# Nanobody recognition of YokK

YokK is an SPBc2 prophage-derived protein from Bacillaceae. The site addressed here combined a glutamate-rich surface of loops and strands with a helical, partly hydrophobic stretch near the C-terminus of the chain shown.

Target sequence: MGNNYINQIENKLNTLNIKKQEVFSLNSRENQIKKIETMYDIFIPKDYKEFLLNYDETFFENEVTYKPIETSPWTSKEGTQVFEGLYGLAGENNLFDQIEGYLNRMPNCMIPIGESPGGNLICLGVKESIISKVYFWNHENEREAKIMVGIEDASDEINSYWDNIHLVSKTFLGFLSGLELINETENIDVDDVELWLDDELLDD

Starting nanobody: QLQLVESGGGLVQAGGSMRLSCAASGSLRRFLYGWHRQAPGKQRELVAAIVLELTFYDDSVKGRFTISRDNTKNTVYLQMNSLKVEDTAVYYCARTSLRSRGILYWGQGTQVTVSS

Here is the predicted structure of the unmutated complex.
């Protein structure tokens, strides 16, 4: 590891109230990562690997936001989206089970690594030209949903279907570095609530 | 992982009253909570919303429905009075953030049936 990825990850996650795990099974974790890479024929980027070696499931108790490079239908007027957390190697939301659960629901050059609310995912590029890039996967516009309503047909390959995929960050560490914990002491502006209600009532 | 669980639905005669509850698995905090409903063959529509002490109502239920919250029980309520047959629907609890667009969390829904 020719750089200080773990220090930058630790510094940022401390600001989000996430503590580094005590590492006593490092070889076991490295073996699990290698098994995933071999099983799915993928490459896990070094910055994300450092996260997996030193942390497990990290779902936030407070609201956390990010500002994606590309907007989506979920992006607020201020350019933010909400982030729930990241999978780890163990636990209920472990990385292996999540990759298995989403096989053939996204291009095989990316894997789900965490969640945004609404059934949406944060995904990581793990093959070829998109390695390291972080994406938002919009559940409402996935290929399966469009096939069910007759907008897409069976001739479209999942690996070429990117309509519901939006670039969030150029790297995993860049994505983490942009996370912000929302201060709950701020006042709520009635005009913002009314504007949100008007937007929610708008149909396509 | 936030979970929203609705309860209190069922069968009621027109003119009657019913109270729906939405229990959140965590603190209500400063989030916007809403009750939506979906009648057979219709789109899901917002009925009422609450954030802190601010409340908002669809015109069709104004004066008949009251949304409220109990922070110590992490529960949001919808008191429905003077019920009409057209209030028959599945009622969903929802939570969202002003830092995003769209509804972030939905409950499973509870059926309300108003008979004449």
């Amino acid at each position: 590891m020719g750089n200080n990825y773990i220090n930058q990850i630790e510094n940022k996650l401390n600001t989000l109230n996430i503590k580094k795990q005590e590492v006593f099974s490092l070889n076991s974790r490295e073996n699990q990562i290698k098994k995933i890479e071999t099983m799915y024929d993928i490459f896990i980027p070094k910055d994300y690997k450092e996260f997996l070696l030193n942390y497990d499931e990290t779902f936030f108790e407070n609201e956390v936001t990010y500002k994606p490079i590309e907007t989506s239908p979920w992006t607020s007027k201020e350019g933010t989206q909400v982030f729930e957390g990241l999978y780890g190697l163990a636990g209920e939301n472990n990385l292996f089970d999540q990759i298995e659960g989403y096989l053939n629901r996204m291009p095989n050059c990316m894997i789900p690594i965490g969640e945004s609310p609404g059934g949406n995912l944060i995904c990581l590029g793990v093959k070829e030209s998109i390695i390291s890039k972080v994406y938002f996967w919009n559940h409402e516009n996935e290929r399966e949903a469009k096939i069910m309503v007759g907008i897409e047909d069976a001739s479209d390959e999942i690996n070429s279907y990117w309509d519901n995929i939006h670039l969030v960050s150029k790297t995993f560490l860049g994505f983490l570095s942009g996370l912000e914990l929302i201060n709950e002491t701020e006042n709520i502006d009635v005009d913002d609530v009314e504007l949100w209600l008007d937007d929610e009532l708008l149909d396509d | 992982q936030l979970q929203l669980v609705e309860s209190g639905g069922g069968l009621v005669q027109a003119g009657g009253s019913m109270r729906l509850s939405c229990a959140a698995s965590g603190s209500l905090r400063r989030f916007l909570y809403g009750w939506h409903r979906q009648a057979p063959g219709k789109q899901r529509e917002l009925v009422a919303a609450i954030v802190l002490e601010l409340t908002f109502y669809d015109d069709s239920v104004k004066g008949r429905f009251t949304i409220s919250r109990d922070n110590t029980k992490n529960t949001v309520y919808l008191q429905m009075n003077s019920l009409k047959v057209e209030d028959t629907a599945v009622y969903y609890c929802a939570r969202t953030s002003l830092r995003s667009r769209g509804i972030l969390y939905w409950g499973q829904g509870t059926q309300v049936t108003v008979s004449s």

Every structure and every verdict on binding below came from computation, not experiment. Residues are numbered sequentially along each chain, not by an antibody scheme.

In the starting model, the nanobody's second binding loop, CDR2, lay against target Ile188, Val190, Val193, Glu194 and Leu197. CDR1 met target Asn62, Glu63 and Glu184, while CDR3 reached target Trp74, Glu84, Pro117 and Trp196, among others. Each variant was made from, and compared with, the best design up to that point, called the working design. All mutations were in the nanobody.

## 1. Thr96Gly

The Thr96Gly variant was predicted to bind better than the starting nanobody. Threonine at this CDR3 position had rested against target Trp196, which glycine hardly reached. However, the backbone of neighbouring binder Ser97 gained a hydrogen bond to that tryptophan. Binder Ala49 also met target Leu197 and binder Phe56 met target Val190, although binder Leu104 left target Val82.

Glycine permits backbone conformations that a branched threonine resists, so it may have let the loop settle more favourably. This variant became the working design.

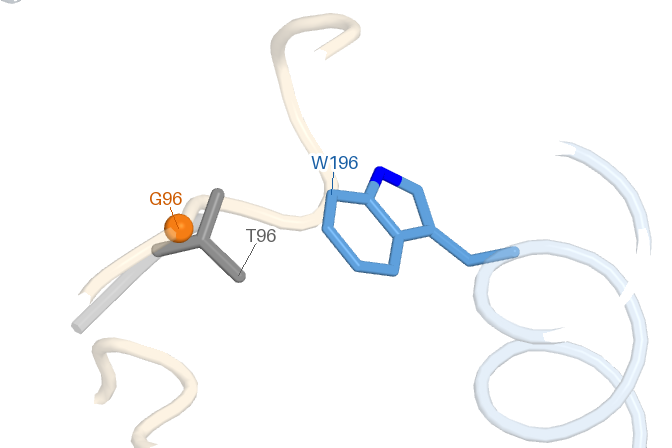
Thr96Gly beside target Trp196, with the old side chain in gray, the new residue in orange and the target in blue. In every panel, a dashed line is a polar contact in that particular model; the description keeps to bonds found in a majority of the models.

## 2. Ser100Leu

With Ser100Leu, the nanobody was predicted to bind far worse. This CDR3 serine had hydrogen-bonded to the backbone of target Trp74, while its own backbone bonded to target Trp196. The variant could not be placed reliably, so its contacts were unknown. Leucine has no hydroxyl, and putting a hydrocarbon where a polar group had satisfied the target backbone was a plausible cause. Serine was kept.

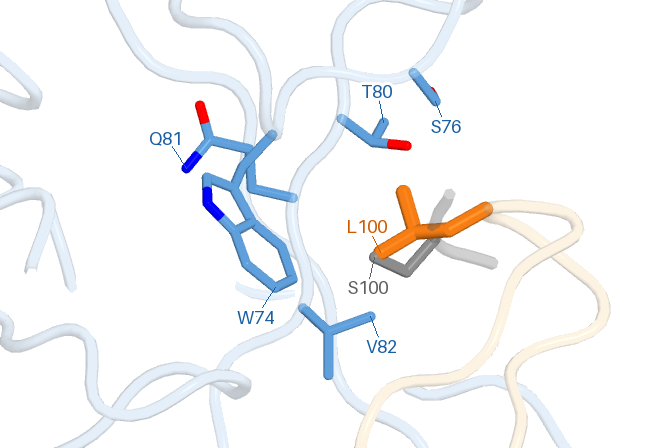
Ser100Leu with target Trp74, Ser76, Thr80, Gln81 and Val82.

## 3. Phe31Leu

Phe31Leu, in CDR1, gave a variant predicted to bind worse. The phenyl ring had lain against target Glu63, whereas leucine only grazed it. Binder Arg29 lost its hydrogen bond to target Asn62, binder Arg30 its bond to the backbone of target Glu186, and binder Arg99 its packing against target Glu63. Renewed contact between binder Leu104 and target Val82 did not compensate.

A broad ring can cover the methylene groups of a glutamate, and here it may also have braced nearby residues. Phenylalanine stayed.

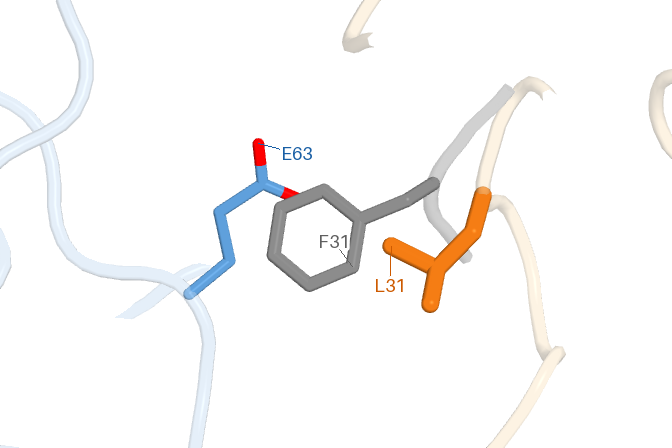
Phe31Leu next to target Glu63.

## 4. Tyr105Phe

The Tyr105Phe variant was predicted to bind far worse. In CDR3, the tyrosine had hydrogen-bonded to target Glu84 and rested on target Pro117. Phenylalanine preserved the ring and removed only the hydroxyl, yet no dependable binding arrangement emerged. The simplest inference was that the bond from hydroxyl to carboxylate helped anchor the loop, and that packing alone could not replace it. The mutation was dropped.

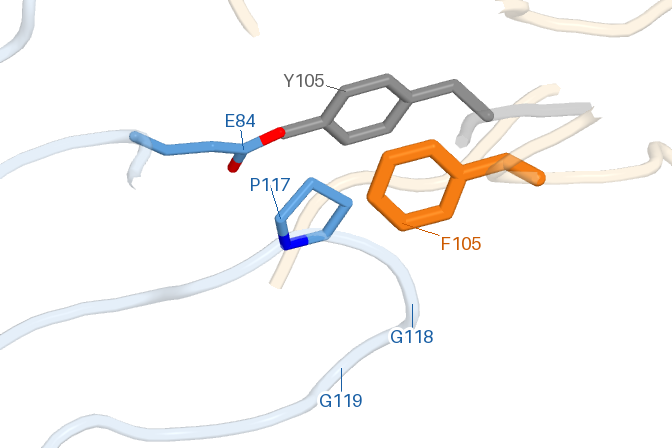
Tyr105Phe with target Glu84, Pro117, Gly118 and Gly119.

## 5. Phe31Leu + Arg101Tyr + Tyr105Arg

Combining Phe31Leu + Arg101Tyr + Tyr105Arg produced a nanobody predicted to bind far worse, with no well-defined position on the target. Binder Arg101 had lain along target Trp74 and Thr75 and formed a salt bridge with target Asp199, a charge pairing that tyrosine cannot make. Arginine at binder position 105 might have complemented target Glu84, but lacked the ring that had covered target Pro117.

Phe31Leu had already been unfavourable alone, and the shares of the other mutations could not be separated. None was retained.

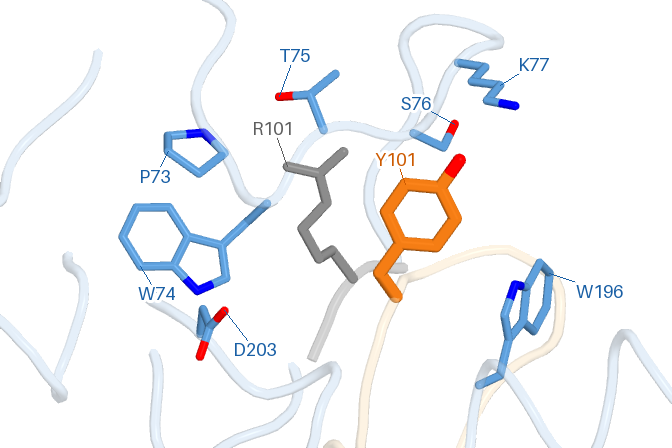
Arg101Tyr among target residues including Trp74, Thr75 and Trp196.

## 6. Phe56Tyr + Ser97Arg + Ser100Thr

The variant Phe56Tyr + Ser97Arg + Ser100Thr was predicted to bind far worse. In CDR2, Phe56 had packed against target Val190, Val193, Glu194 and Leu197, and tyrosine added a hydroxyl near this largely nonpolar patch. In CDR3, a long arginine replaced the compact Ser97 that had hydrogen-bonded to target Glu63, while threonine kept the hydroxyl of Ser100 but added a branch.

Crowding was possible, but without a trustworthy model of the complex no cause could be assigned. The working design stood.

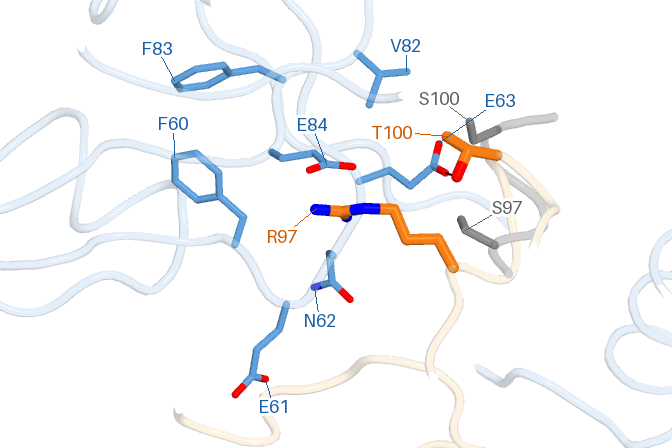
Ser100Thr and Ser97Arg with target residues including Glu63, Val82 and Glu84.

## 7. Phe56Ile + Leu98Val + Ser100Thr

Carrying Phe56Ile + Leu98Val + Ser100Thr, the nanobody was predicted to bind far worse, and its placement was uncertain. Binder Leu98 had contacted target Val193 and Trp196, on the same helical stretch that binder Phe56 covered. Both replacements shortened the reach of a hydrophobic side chain, which may have loosened this packing. Ser100Thr, shared with the previous variant, could also have contributed, but was never tested alone. The combination was set aside.

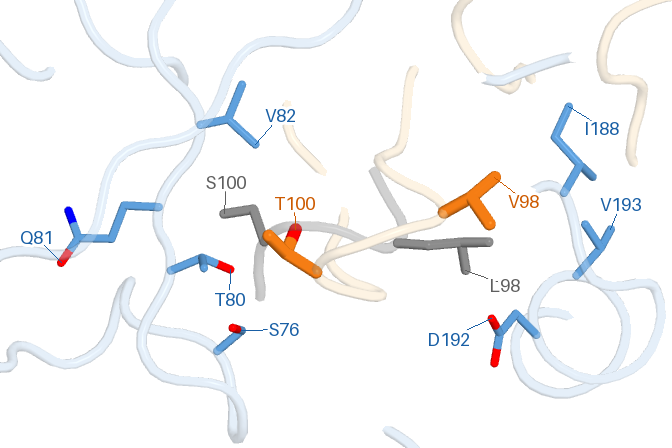
Ser100Thr and Leu98Val with target residues including Ser76, Thr80, Ile188 and Val193.

## 8. Leu32Met + Leu98Phe + Arg101Leu

Leu32Met + Leu98Phe + Arg101Leu yielded a variant predicted to bind far worse. Binder Leu32, in CDR1, and Leu98, in CDR3, had both leaned on target Trp196. Their replacements remained hydrophobic but differed in shape, while Arg101Leu removed the charge paired with target Asp199. A poorer fit, the missing salt bridge or both might have been responsible, but no convincing complex was available to distinguish them. The mutations were not carried forward.

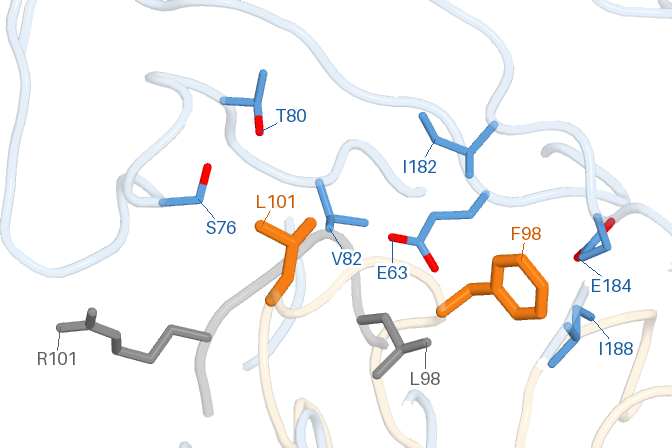
Arg101Leu and Leu98Phe with target residues including Glu63, Val82, Ile182 and Ile188.

## 9. Gly96Asn + Leu98Ser + Leu104Ile

The Gly96Asn + Leu98Ser + Leu104Ile variant was predicted to bind far worse and had no reliable orientation. All the changes lay in CDR3. Asparagine restored bulk where glycine had helped, and serine removed the hydrocarbon that had met target Val193 and Trp196. Binder Leu104 had packed against target Trp74 and Pro117 and shared a backbone hydrogen bond with target Gly118, a geometry that isoleucine's branch might have disturbed. These effects were not separable, and the working design was unchanged.

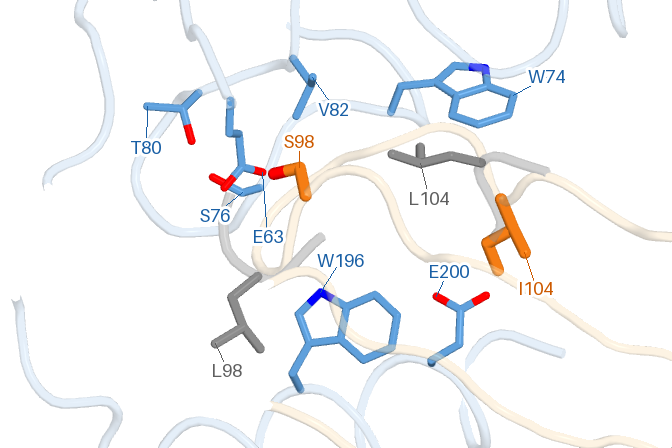
Leu98Ser and Leu104Ile, laid onto the earlier design's pose, with target residues including Trp74, Val82 and Trp196.

## 10. Phe31Glu

With Phe31Glu alone, the nanobody was predicted to bind far worse. The mutation removed the ring that had covered target Glu63 and introduced a negative charge in its place. Although the new contacts could not be established, repulsion on top of lost packing would explain why glutamate fared worse than leucine at this position. Phenylalanine was again retained.

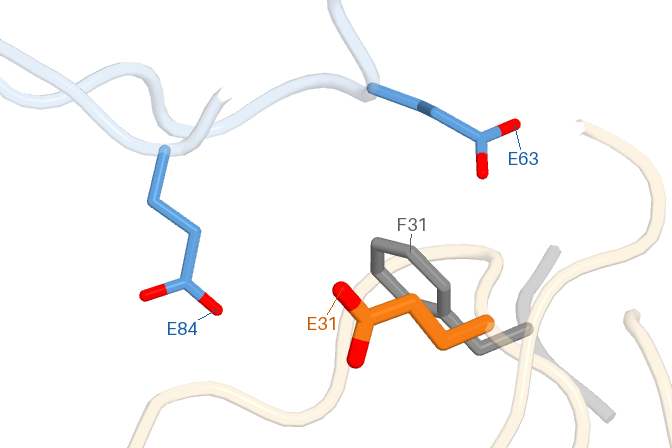
Phe31Glu with target Glu63 and Glu84.

## 11. Arg30Thr + Leu54Met + Ile103Thr

A nanobody bearing Arg30Thr + Leu54Met + Ile103Thr was predicted to bind far worse. Binder Arg30 had hydrogen-bonded to the backbone of target Glu184 and Glu186, and binder Leu54 had rested on target Ile188 and Val190. Binder Ile103 had only brushed target Trp74, Trp196 and Glu200.

Losing arginine's reach and charge beside an acidic loop was one possible cause. With a change in every binding loop and no dependable structure, however, it could not be singled out. None of the mutations was kept.

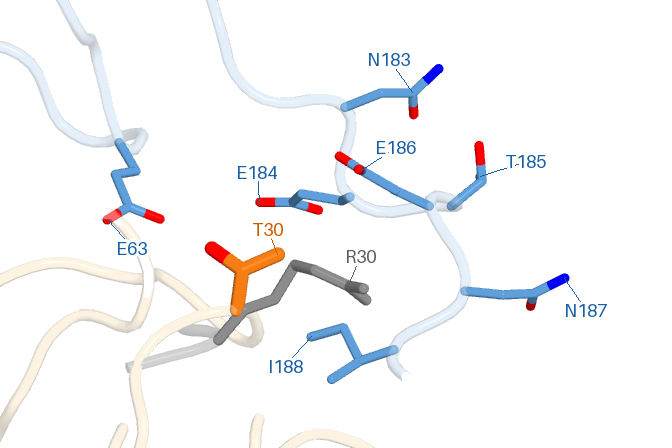
Arg30Thr with target Glu63 and the stretch from Asn183 to Ile188.

## 12. Arg29Gly + Val51Ile + Tyr57Met

The variant Arg29Gly + Val51Ile + Tyr57Met was predicted to bind far better, and the nanobody shifted on the target. In CDR1, Arg29 had hydrogen-bonded to target Glu61 and Asn62 and formed a salt bridge with target Glu184, whereas glycine merely skimmed Glu61. In CDR2, Val51 had touched target Val193, but isoleucine lay against target Glu184 and Ile188. Binder position 57 made no persistent contact before or after.

Framework Gln1 gained hydrogen bonds to target Glu115 and the backbone of target Ser116 and Gly119. Binder Arg30 gave up its bonds to the backbone of target Glu184 and Glu186, along with its packing on target Ile188.

The benefit may therefore have come from reseating the whole interface, and no single mutation could be credited. This variant became the working design.

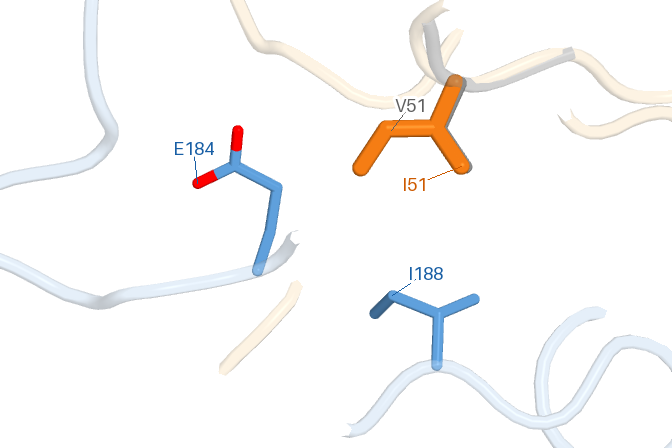
Val51Ile with target Glu184 and Ile188, the old binder laid onto the new pose.

## 13. Ser27Val + Phe56Arg + Ser97Lys

Adding Ser27Val + Phe56Arg + Ser97Lys gave a variant predicted to bind worse than the new working design. Binder Val27 offered target Glu61 packing in place of serine's hydrogen bond. Binder Arg56 kept contact with target Glu194 and added a salt bridge. Binder Lys97 lost serine's bond to target Glu63, although its backbone bonded to target Trp196.

Elsewhere, binder Leu32 and Leu98 parted from target Leu197 and Trp196, respectively, and the backbone of binder Arg99 lost its bond to target Glu63. Complementary charge apparently did not repay these losses, and the variant was discarded.

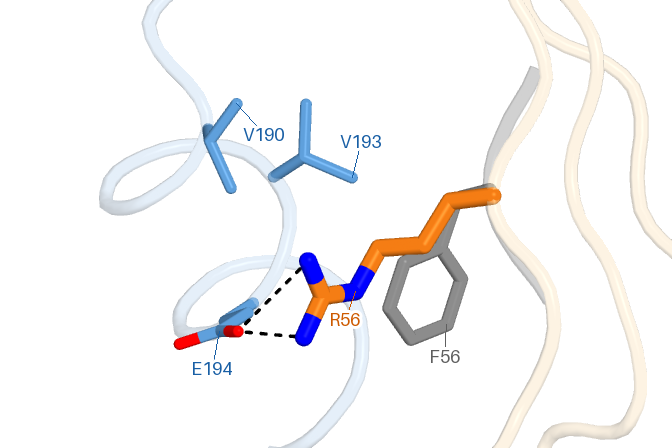
Phe56Arg with target Val190, Val193 and Glu194.

## 14. Phe31Tyr + Ser100His + Arg101His

With Phe31Tyr + Ser100His + Arg101His, the nanobody was predicted to bind worse. Binder Tyr31 preserved the ring's packing and added hydrogen bonds to the backbone of target Phe60 and Asn62. Binder Ser100 had made only glancing contacts since the shift, whereas histidine bonded to target Ser76 and Thr80 and packed against target Gln81 and Val82. Binder His101 stayed on target Trp196, as arginine had, and also hydrogen-bonded to it.

These richer contacts did not explain the outcome. The working design was retained.

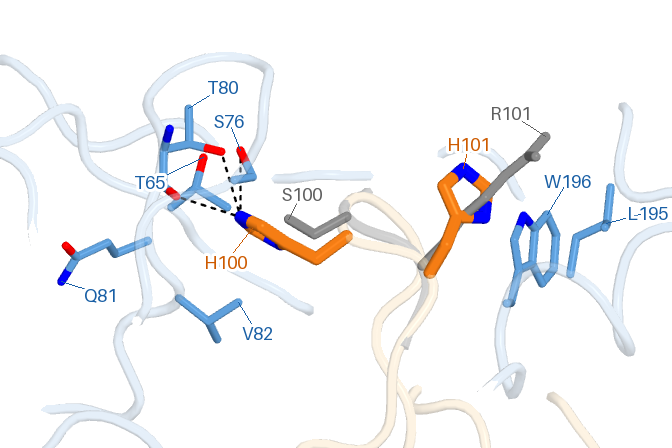
Ser100His and Arg101His with target residues including Ser76, Thr80, Val82 and Trp196.

## 15. Ser97Arg + Ile103Arg + Leu104Gln

The Ser97Arg + Ile103Arg + Leu104Gln variant was predicted to bind far worse and could not be positioned with confidence. Binder Ser97 had bonded to target Glu63, binder Ile103 had packed against target Leu197, and binder Leu104 had covered target Val82 and Pro117. Charged or polar replacements probably suited those nonpolar partners poorly, although the added bulk at position 97 could also have mattered. The mutations were not adopted.

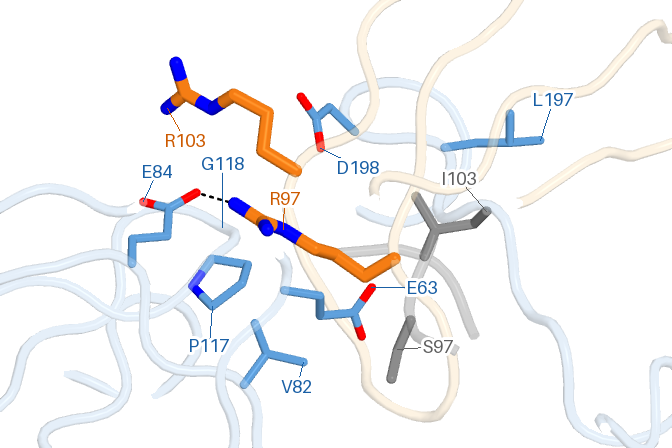
Ser97Arg and Ile103Arg with target residues including Glu63, Glu84, Pro117 and Leu197.

## The resulting design

The best design overall was variant 12, which carried Arg29Gly + Val51Ile + Tyr57Met + Thr96Gly. It was predicted to bind far better than the starting nanobody, and its interface was modelled with moderate confidence.

Final sequence: QLQLVESGGGLVQAGGSMRLSCAASGSLGRFLYGWHRQAPGKQRELVAAIILELTFMDDSVKGRFTISRDNTKNTVYLQMNSLKVEDTAVYYCARGSLRSRGILYWGQGTQVTVSS

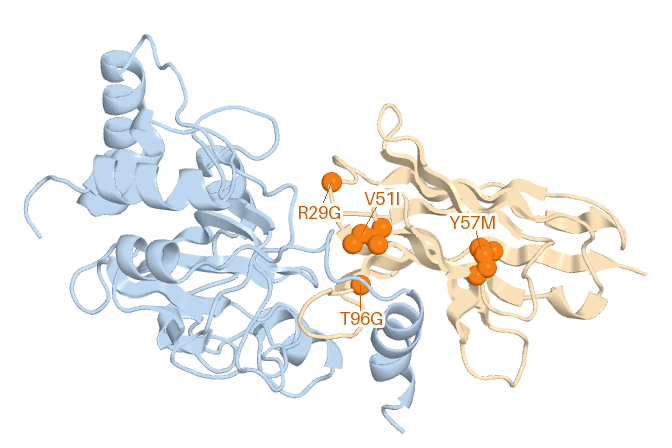
The final complex, with the target in pale blue, the binder in pale orange and the side chains that differ from the start as orange spheres.

## What the predictions favoured

The clearest preferences came from single mutations, all made before the nanobody shifted. The predictions favoured tyrosine at binder position 105, with its hydroxyl at target Glu84 and its ring on target Pro117. They also favoured phenylalanine at 31 against target Glu63, glycine over threonine at 96, and serine over leucine at 100. Binder Gly29, Ile51 and Met57 were supported only as a set.

Other preferences rested on the final model and on combined mutations. Hydrophobic binder residues covered the target's C-terminal region: Ile51 and Leu54 at Ile188, Leu98 at Ile182 and Trp196, and Leu32 and Ile103 at Leu197. Binder Leu104 did the same for target Val82 and Pro117. Binder Ser27 and Ser97 supplied compact hydrogen-bonding groups to target Glu61 and Glu63, and binder Gln1 engaged the target backbone around Gly119. Binder Arg30, Arg95 and Arg99 paired with target Glu184, Glu84 and Glu180, respectively.

The predictions argued against an acidic residue at binder position 31 and against removing the hydroxyl at 105. Less directly, they discouraged long basic side chains at 97 and replacement of the leucines at 98 and 104. Even on this acidic target, added positive charge or extra hydrogen bonds did not ensure better predicted binding.